Interviewer: This site is a helical surface crowded with acidic and basic side chains, with some hydrophobic ones among them. How does an antibody Fv complement such a mixture? The target is a transcription regulator PadR C-terminal domain-containing protein from candidate division MSBL1.

Target sequence: MGRTVPTFREEIEDEMDRWREFRKALRKDDREAFDEMMEACKRYSSAGSQAKASSPFQAMVLSILLGQEKRLSRLEEEIGEIRKLLKGD

Starting Fv: VH: QVHLQQSGAELLRPGTSVKMSCKASGYIFKLYTIGWTKQRPGHGLEWIGDIELFDDEINYNEKFKGKATLTADKSSSTAYMQFSSLTSEDSAIYYCARYLPGYLRLLGNYYWGQGTSVTVSS VL: DIILTQDELSNPVTSGESVSISCRSSKSLLWFGDNHYLNWFLQRPGQSPQLLIYLASRRASGVSDRFSGSGSGTDFTLEISRVKAEDVGVYYCQQLLELPWTFGGGTKLEIK

Designer: All structures and outcomes here are computed predictions for the interface, not measurements. Binder residues carry VH or VL, and all others belong to the target. Numbering is sequential along each chain, not an antibody scheme. Each step is compared with the parent sequence, the best design so far.

Interviewer: What is your verdict on VL arginine 58 to tyrosine: help, hindrance or neither?

Designer: Neither, by prediction, so the parent sequence stays. This CDR-L2 position gives up its salt bridge to Glu32, while VL Trp31 gains a hydrogen bond to the Met38 backbone, perhaps compensating.

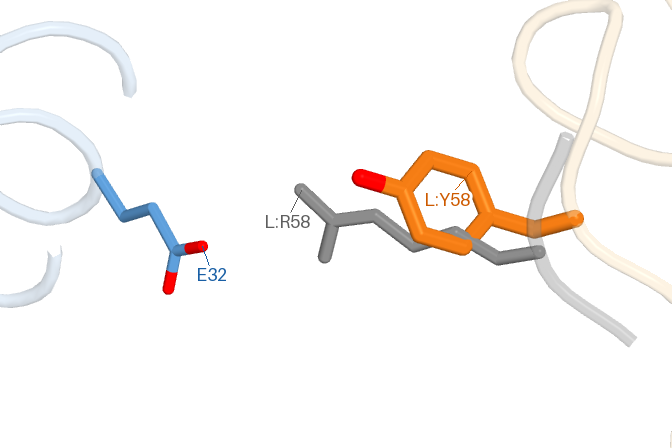
VL arginine 58 to tyrosine near Glu32, with the old side chain gray, the new one orange and the target blue. Each close-up shows one of several predicted models, with close polar atoms joined by dashes; the discussion ignores those that don't recur across predictions.

Interviewer: Does VL glutamate 98 to aspartate hurt binding?

Designer: No, it is predicted to help, and it is carried forward. In CDR-L3, the glutamate only grazes Lys42, whereas aspartate forms a salt bridge. The shorter side chain probably places the same charge better.

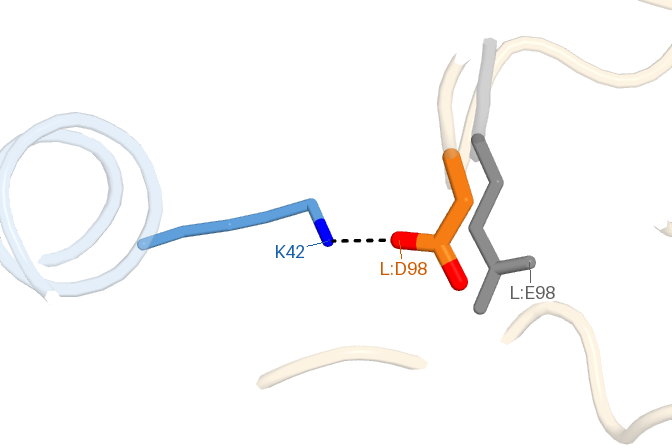
VL glutamate 98 to aspartate, with target Lys42.

Interviewer: What does VH tyrosine 103 to tryptophan do to affinity?

Designer: It reduces predicted affinity. Either ring in CDR-H3 rests against Glu36 and Glu39, but tryptophan lacks the hydroxyl and loses the hydrogen bond to Glu32. Salt bridges from VH Arg105 to Glu39 and VL Arg58 to Glu32 also disappear.

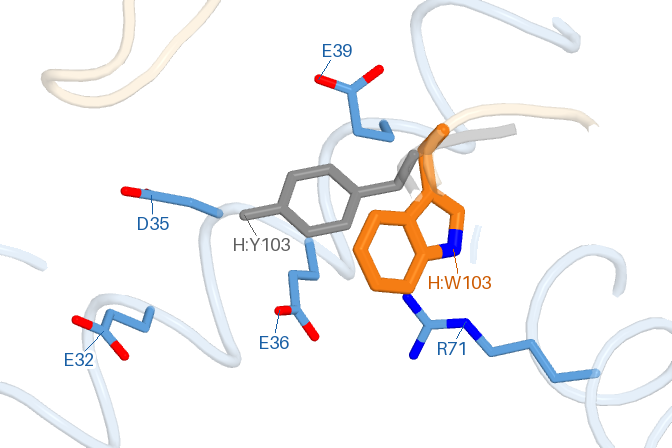
VH tyrosine 103 to tryptophan, with target Glu32, Glu36 and Glu39.

Interviewer: Your verdict on VH glycine 102 to tyrosine together with VH glycine 108 to aspartate?

Designer: A predicted help, and both CDR-H3 edits join the parent sequence. VH Tyr102 lies against Arg43, which glycine hardly reached, and aromatic rings generally suit arginine's flat, charged group. VH Asp108 makes no lasting contact. Nearby, VH Tyr103 shifts from Glu36 and Glu39 to Arg71. Neither edit can be credited alone.

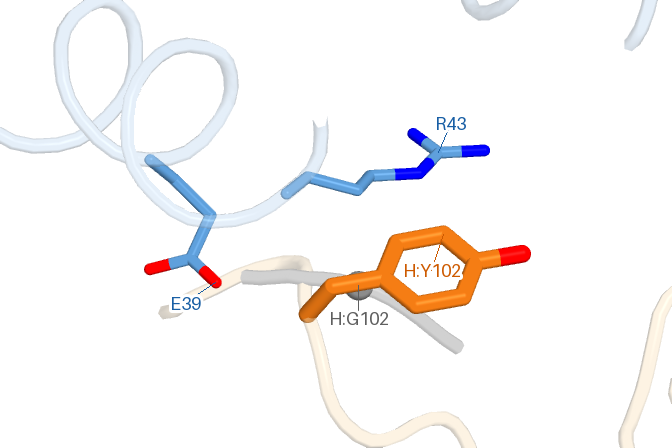
VH glycine 102 to tyrosine, with target Glu39 and Arg43.

Interviewer: Does VH aspartate 55 to glycine weaken binding?

Designer: No, predicted binding is essentially unchanged, and the aspartate stays. Its salt bridges from CDR-H2 to Arg43 and Lys70 vanish, but VH Glu57 picks up Arg43 and VH Glu52 picks up Lys70. Neighbouring acids seem to cover the loss.

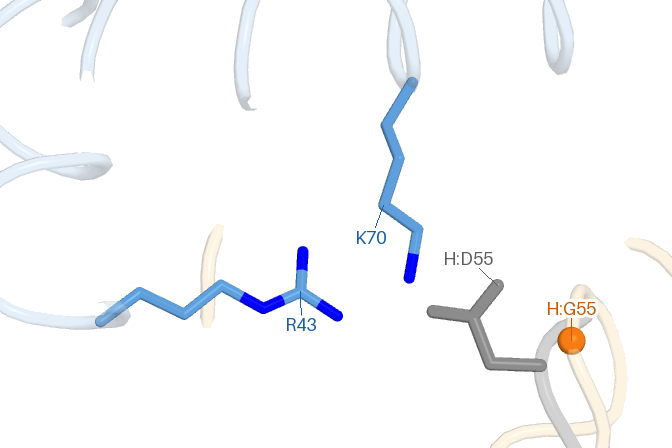
VH aspartate 55 to glycine, with target Arg43 and Lys70.

Interviewer: How does VL phenylalanine 32 to valine affect affinity?

Designer: It leaves computed affinity about the same, so it is not kept. The CDR-L1 phenylalanine nestles among Met16, Trp19, Arg20, Arg23, Phe34 and Met38. Valine reaches Met16, Asp35 and Met38, while VL Trp31 adds contact with Glu13 and Met38. A smaller hydrophobic residue apparently suffices.

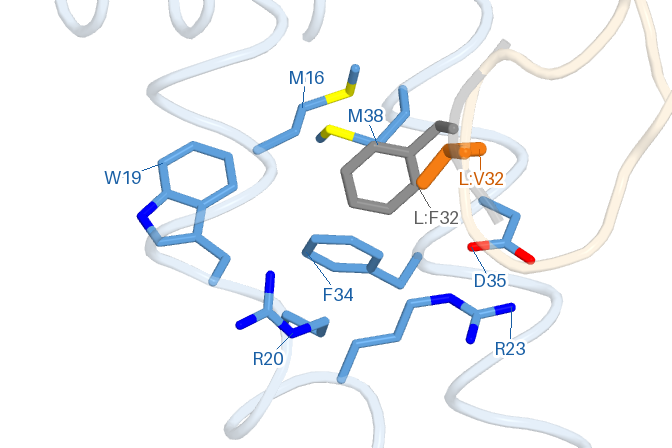
VL phenylalanine 32 to valine, with target Met16, Trp19, Phe34 and Met38.

Interviewer: VH leucine 106 to valine with VL glycine 33 to leucine: help, hindrance or neither?

Designer: A large predicted hindrance. VH position 106, in CDR-H3, loses a glancing contact with Arg74. VL Leu33, in CDR-L1, leans on Arg20 while VL Phe32 stops packing there, and VH Leu104 loses its backbone hydrogen bond to Glu36. Replacing glycine may crowd the loop, but the edits are not separated.

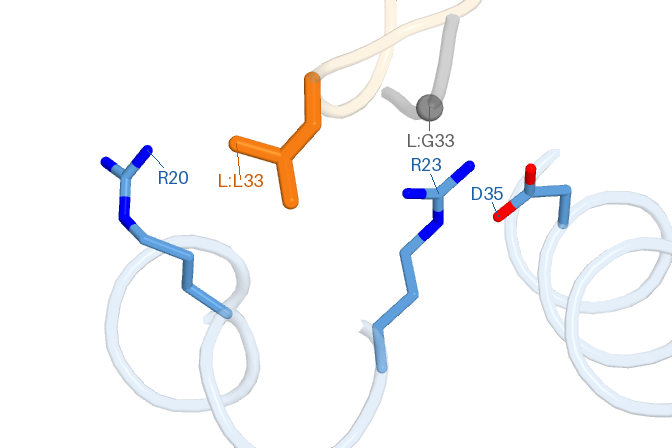
VL glycine 33 to leucine, with target Arg20, Arg23 and Asp35.

Interviewer: Does VH leucine 31 to phenylalanine with VL tyrosine 37 to lysine hurt?

Designer: Yes, it hurts modelled binding. In CDR-H1, VH Phe31 adds contact with Glu77 and Glu81. In CDR-L1, VL Lys37 forms a salt bridge to Glu39, replacing tyrosine's hydrogen bond there and its packing against Glu39 and Lys42. VH Ile28, VH Phe54 and VH Leu104 also lose some packing. Those losses may outweigh the gains, though either edit could be responsible.

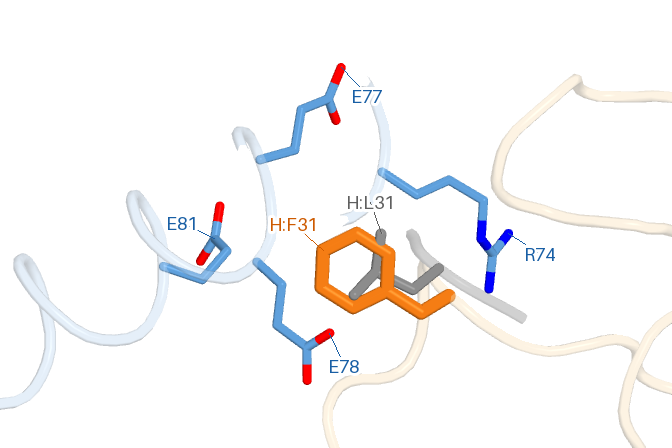
VH leucine 31 to phenylalanine, with target Arg74, Glu77, Glu78 and Glu81.

Interviewer: What does VH isoleucine 28 to asparagine do to affinity?

Designer: Predicted affinity hardly moves, and isoleucine stays. This CDR-H1 position trades packing against Glu78 and Glu81 for a hydrogen bond to Glu77, while VH Lys30 lets go of Glu81. The exchange appears roughly even.

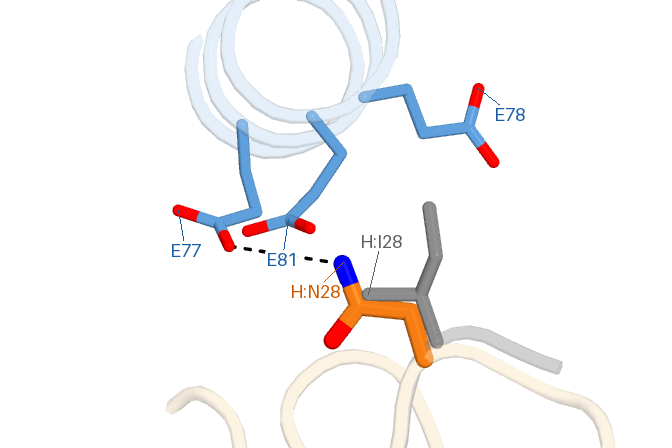
VH isoleucine 28 to asparagine, with target Glu77, Glu78 and Glu81.

Interviewer: And your verdict on VH lysine 30 to glutamine?

Designer: Neither help nor hindrance is predicted, so lysine remains. Its salt bridges to Glu77 and Glu81 give way to a hydrogen bond with Glu77, which neighbouring VH Leu31 now also touches. Such bridges may add little when water competes for the charges.

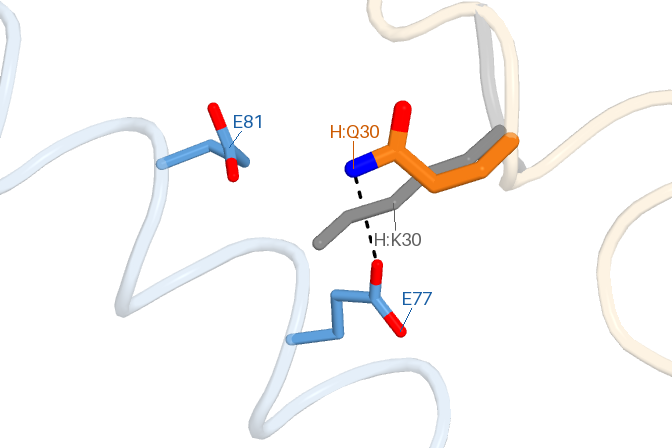
VH lysine 30 to glutamine, with target Glu77 and Glu81.

Interviewer: Does VH leucine 104 to methionine hurt binding?

Designer: No, it improves predicted binding and enters the parent sequence. Methionine keeps this CDR-H3 position's packing against Asp35 and Glu36 and its backbone hydrogen bond to Glu36, and also reaches Glu39. A flexible, unbranched chain probably follows the helix better. Elsewhere, VH Leu100 meets Arg74 and VL Arg58 regains its bridge to Glu32.

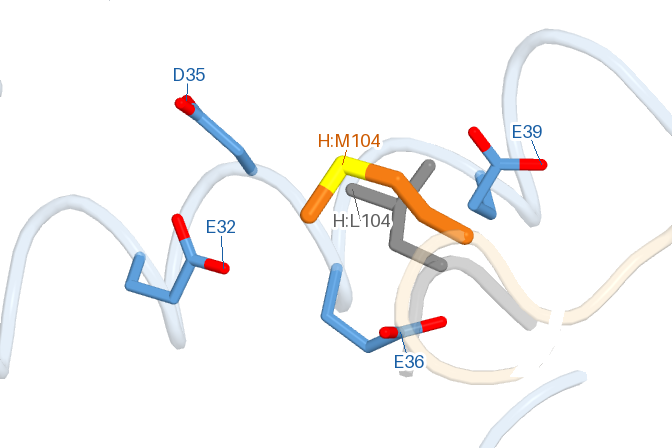
VH leucine 104 to methionine, with target Asp35, Glu36 and Glu39.

Interviewer: What happens to affinity with VH leucine 31 to asparagine?

Designer: It is predicted to fall. Asparagine retains the Arg74 contacts and hydrogen bonds to Glu78, but loses leucine's packing against Glu77 and Glu78. VH Lys30 also loses Glu81. Covering the glutamates' carbon chains may be worth more than a new polar bond.

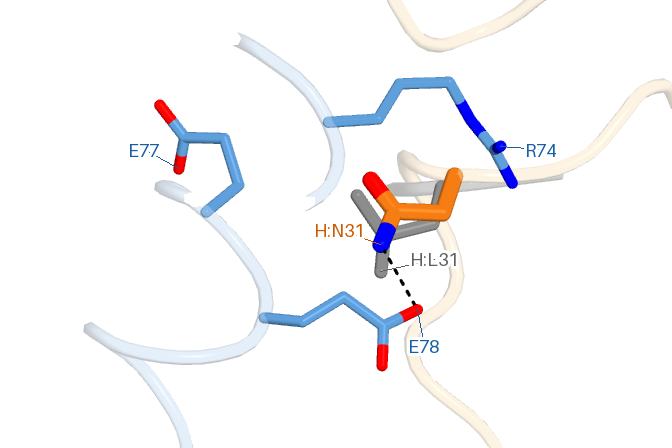
VH leucine 31 to asparagine, with target Arg74, Glu77 and Glu78.

Interviewer: Is VL phenylalanine 32 to aspartate a help, a hindrance or neither?

Designer: A large hindrance, by prediction. No reliable bound arrangement emerges, so the new contacts are unknown. Since valine is tolerated, the likely problem is putting a charge among Met16, Trp19, Phe34 and Met38, more than losing the ring.

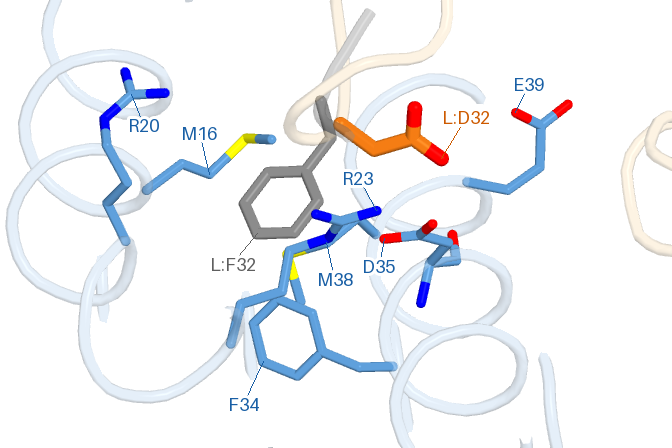
VL phenylalanine 32 to aspartate, with target Met16, Phe34 and Met38.

Interviewer: Does VH leucine 100 to aspartate harm binding?

Designer: Yes, computed binding weakens. This CDR-H3 position swaps packing against Arg74 for a salt bridge, but VH Leu31 loses its own packing there, and VH Arg105 ends up near the like-charged Arg71. The new bridge apparently does not repay those costs.

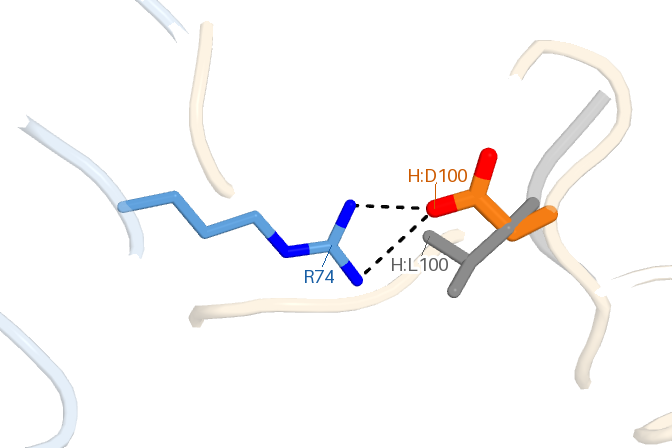
VH leucine 100 to aspartate, with target Arg74.

Interviewer: What does VH arginine 105 to proline do to affinity?

Designer: It lowers expected affinity. From CDR-H3, arginine touches Glu32 and holds Glu36 through packing, a salt bridge and a backbone hydrogen bond. Proline keeps only the Glu36 packing, consistent with its having neither a charge nor a backbone amide hydrogen.

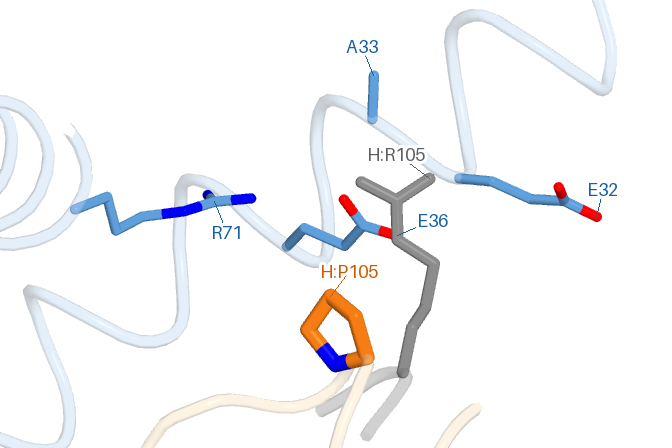
VH arginine 105 to proline, with target Glu32 and Glu36.

Interviewer: Your verdict on VH aspartate 55 to asparagine with VL leucine 96 to alanine?

Designer: A major predicted hindrance. VH Asn55 loses the bridges to Arg43 and Lys70, VL Ala96 in CDR-L3 loses a faint contact with Lys42, and VH Met104 loses its backbone bond to Glu36. Glycine is tolerated at VH position 55 in an earlier parent sequence, so VL Leu96 may support the loops, though that is not isolated.

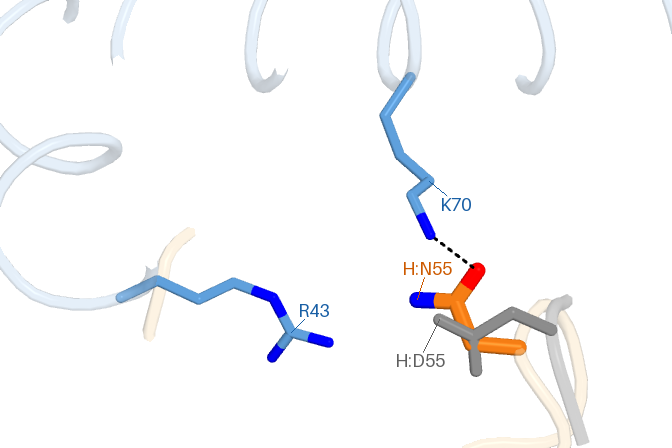
VH aspartate 55 to asparagine, with target Arg43 and Lys70.

Interviewer: Does VL glycine 33 to serine with VL leucine 96 to glycine hurt?

Designer: Yes, predicted binding suffers greatly. VL Ser33 gains packing against Arg23 and a hydrogen bond to Asp35, while VL Gly96 has no stable target contact. Across the interface, VH Phe54 loses Glu77 and VH Leu100 loses Arg74. That suggests a broader shift, which either edit could cause.

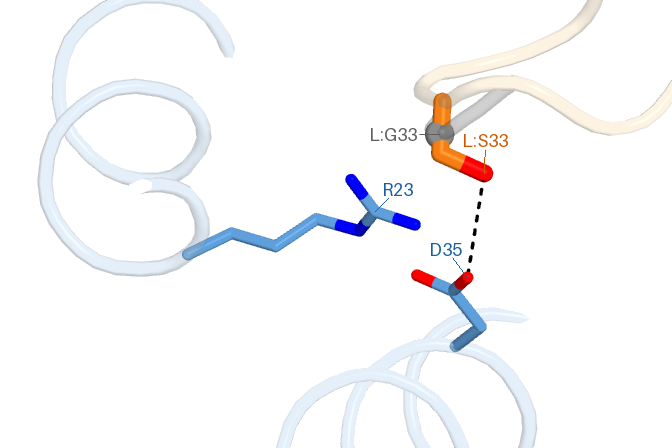
VL glycine 33 to serine, with target Arg23 and Asp35.

Interviewer: How does VH tyrosine 102 to lysine affect affinity?

Designer: It sharply reduces predicted affinity. Lysine still lies against Arg43, but now puts positive charge beside positive charge. Repulsion plausibly displaces CDR-H3: VH Tyr103 moves onto Arg43 and Lys70, and VH Met104 replaces VH Leu100 against Arg74.

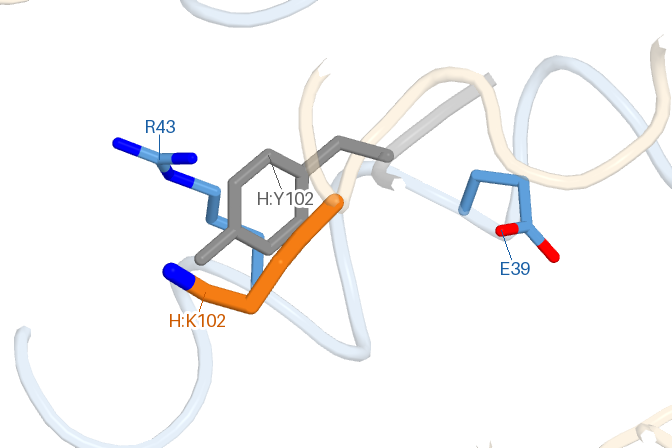
VH tyrosine 102 to lysine, with target Glu39 and Arg43.

Interviewer: Which design comes out best overall?

Designer: The one combining VL glutamate 98 to aspartate, VH glycine 102 to tyrosine, VH glycine 108 to aspartate and VH leucine 104 to methionine. It is predicted to bind far better than the start, with a confidently modelled interface.

Final sequence: VH: QVHLQQSGAELLRPGTSVKMSCKASGYIFKLYTIGWTKQRPGHGLEWIGDIELFDDEINYNEKFKGKATLTADKSSSTAYMQFSSLTSEDSAIYYCARYLPYYMRLLDNYYWGQGTSVTVSS VL: DIILTQDELSNPVTSGESVSISCRSSKSLLWFGDNHYLNWFLQRPGQSPQLLIYLASRRASGVSDRFSGSGSGTDFTLEISRVKAEDVGVYYCQQLLDLPWTFGGGTKLEIK

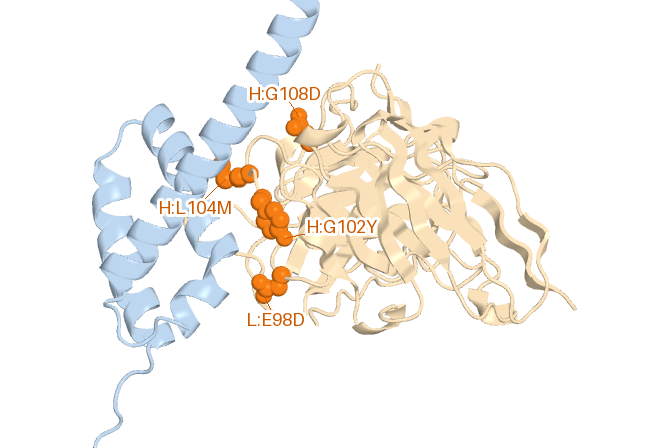
The whole final complex, with the target pale blue, the binder pale orange and side chains that differ from the start as orange spheres.

Interviewer: So what does this target want from a binder?

Designer: The predictions favor close packing, even against charged residues. That means a hydrophobic side chain at VL position 32, beside VL Trp31, for the Met16 and Met38 patch, and leucines at VH positions 31 and 100 against Arg74. In CDR-H3, they favor VH Tyr102 against Arg43, tyrosine over tryptophan at VH position 103, flexible VH Met104 along the acidic helix, and VH Arg105 paired with Glu36.

They also favor aspartate at VL position 98, although its Lys42 bridge does not persist in the final model. The charges at VH positions 30 and 55 and VL position 58 appear individually replaceable.

They disfavor charge in the hydrophobic patch, positive charge beside Arg43, proline at VH position 105, and trading leucine packing around Arg74 for polar bonds. Enlarging VL Gly33 or shrinking VL Leu96 also looks risky, though that evidence comes only from paired edits.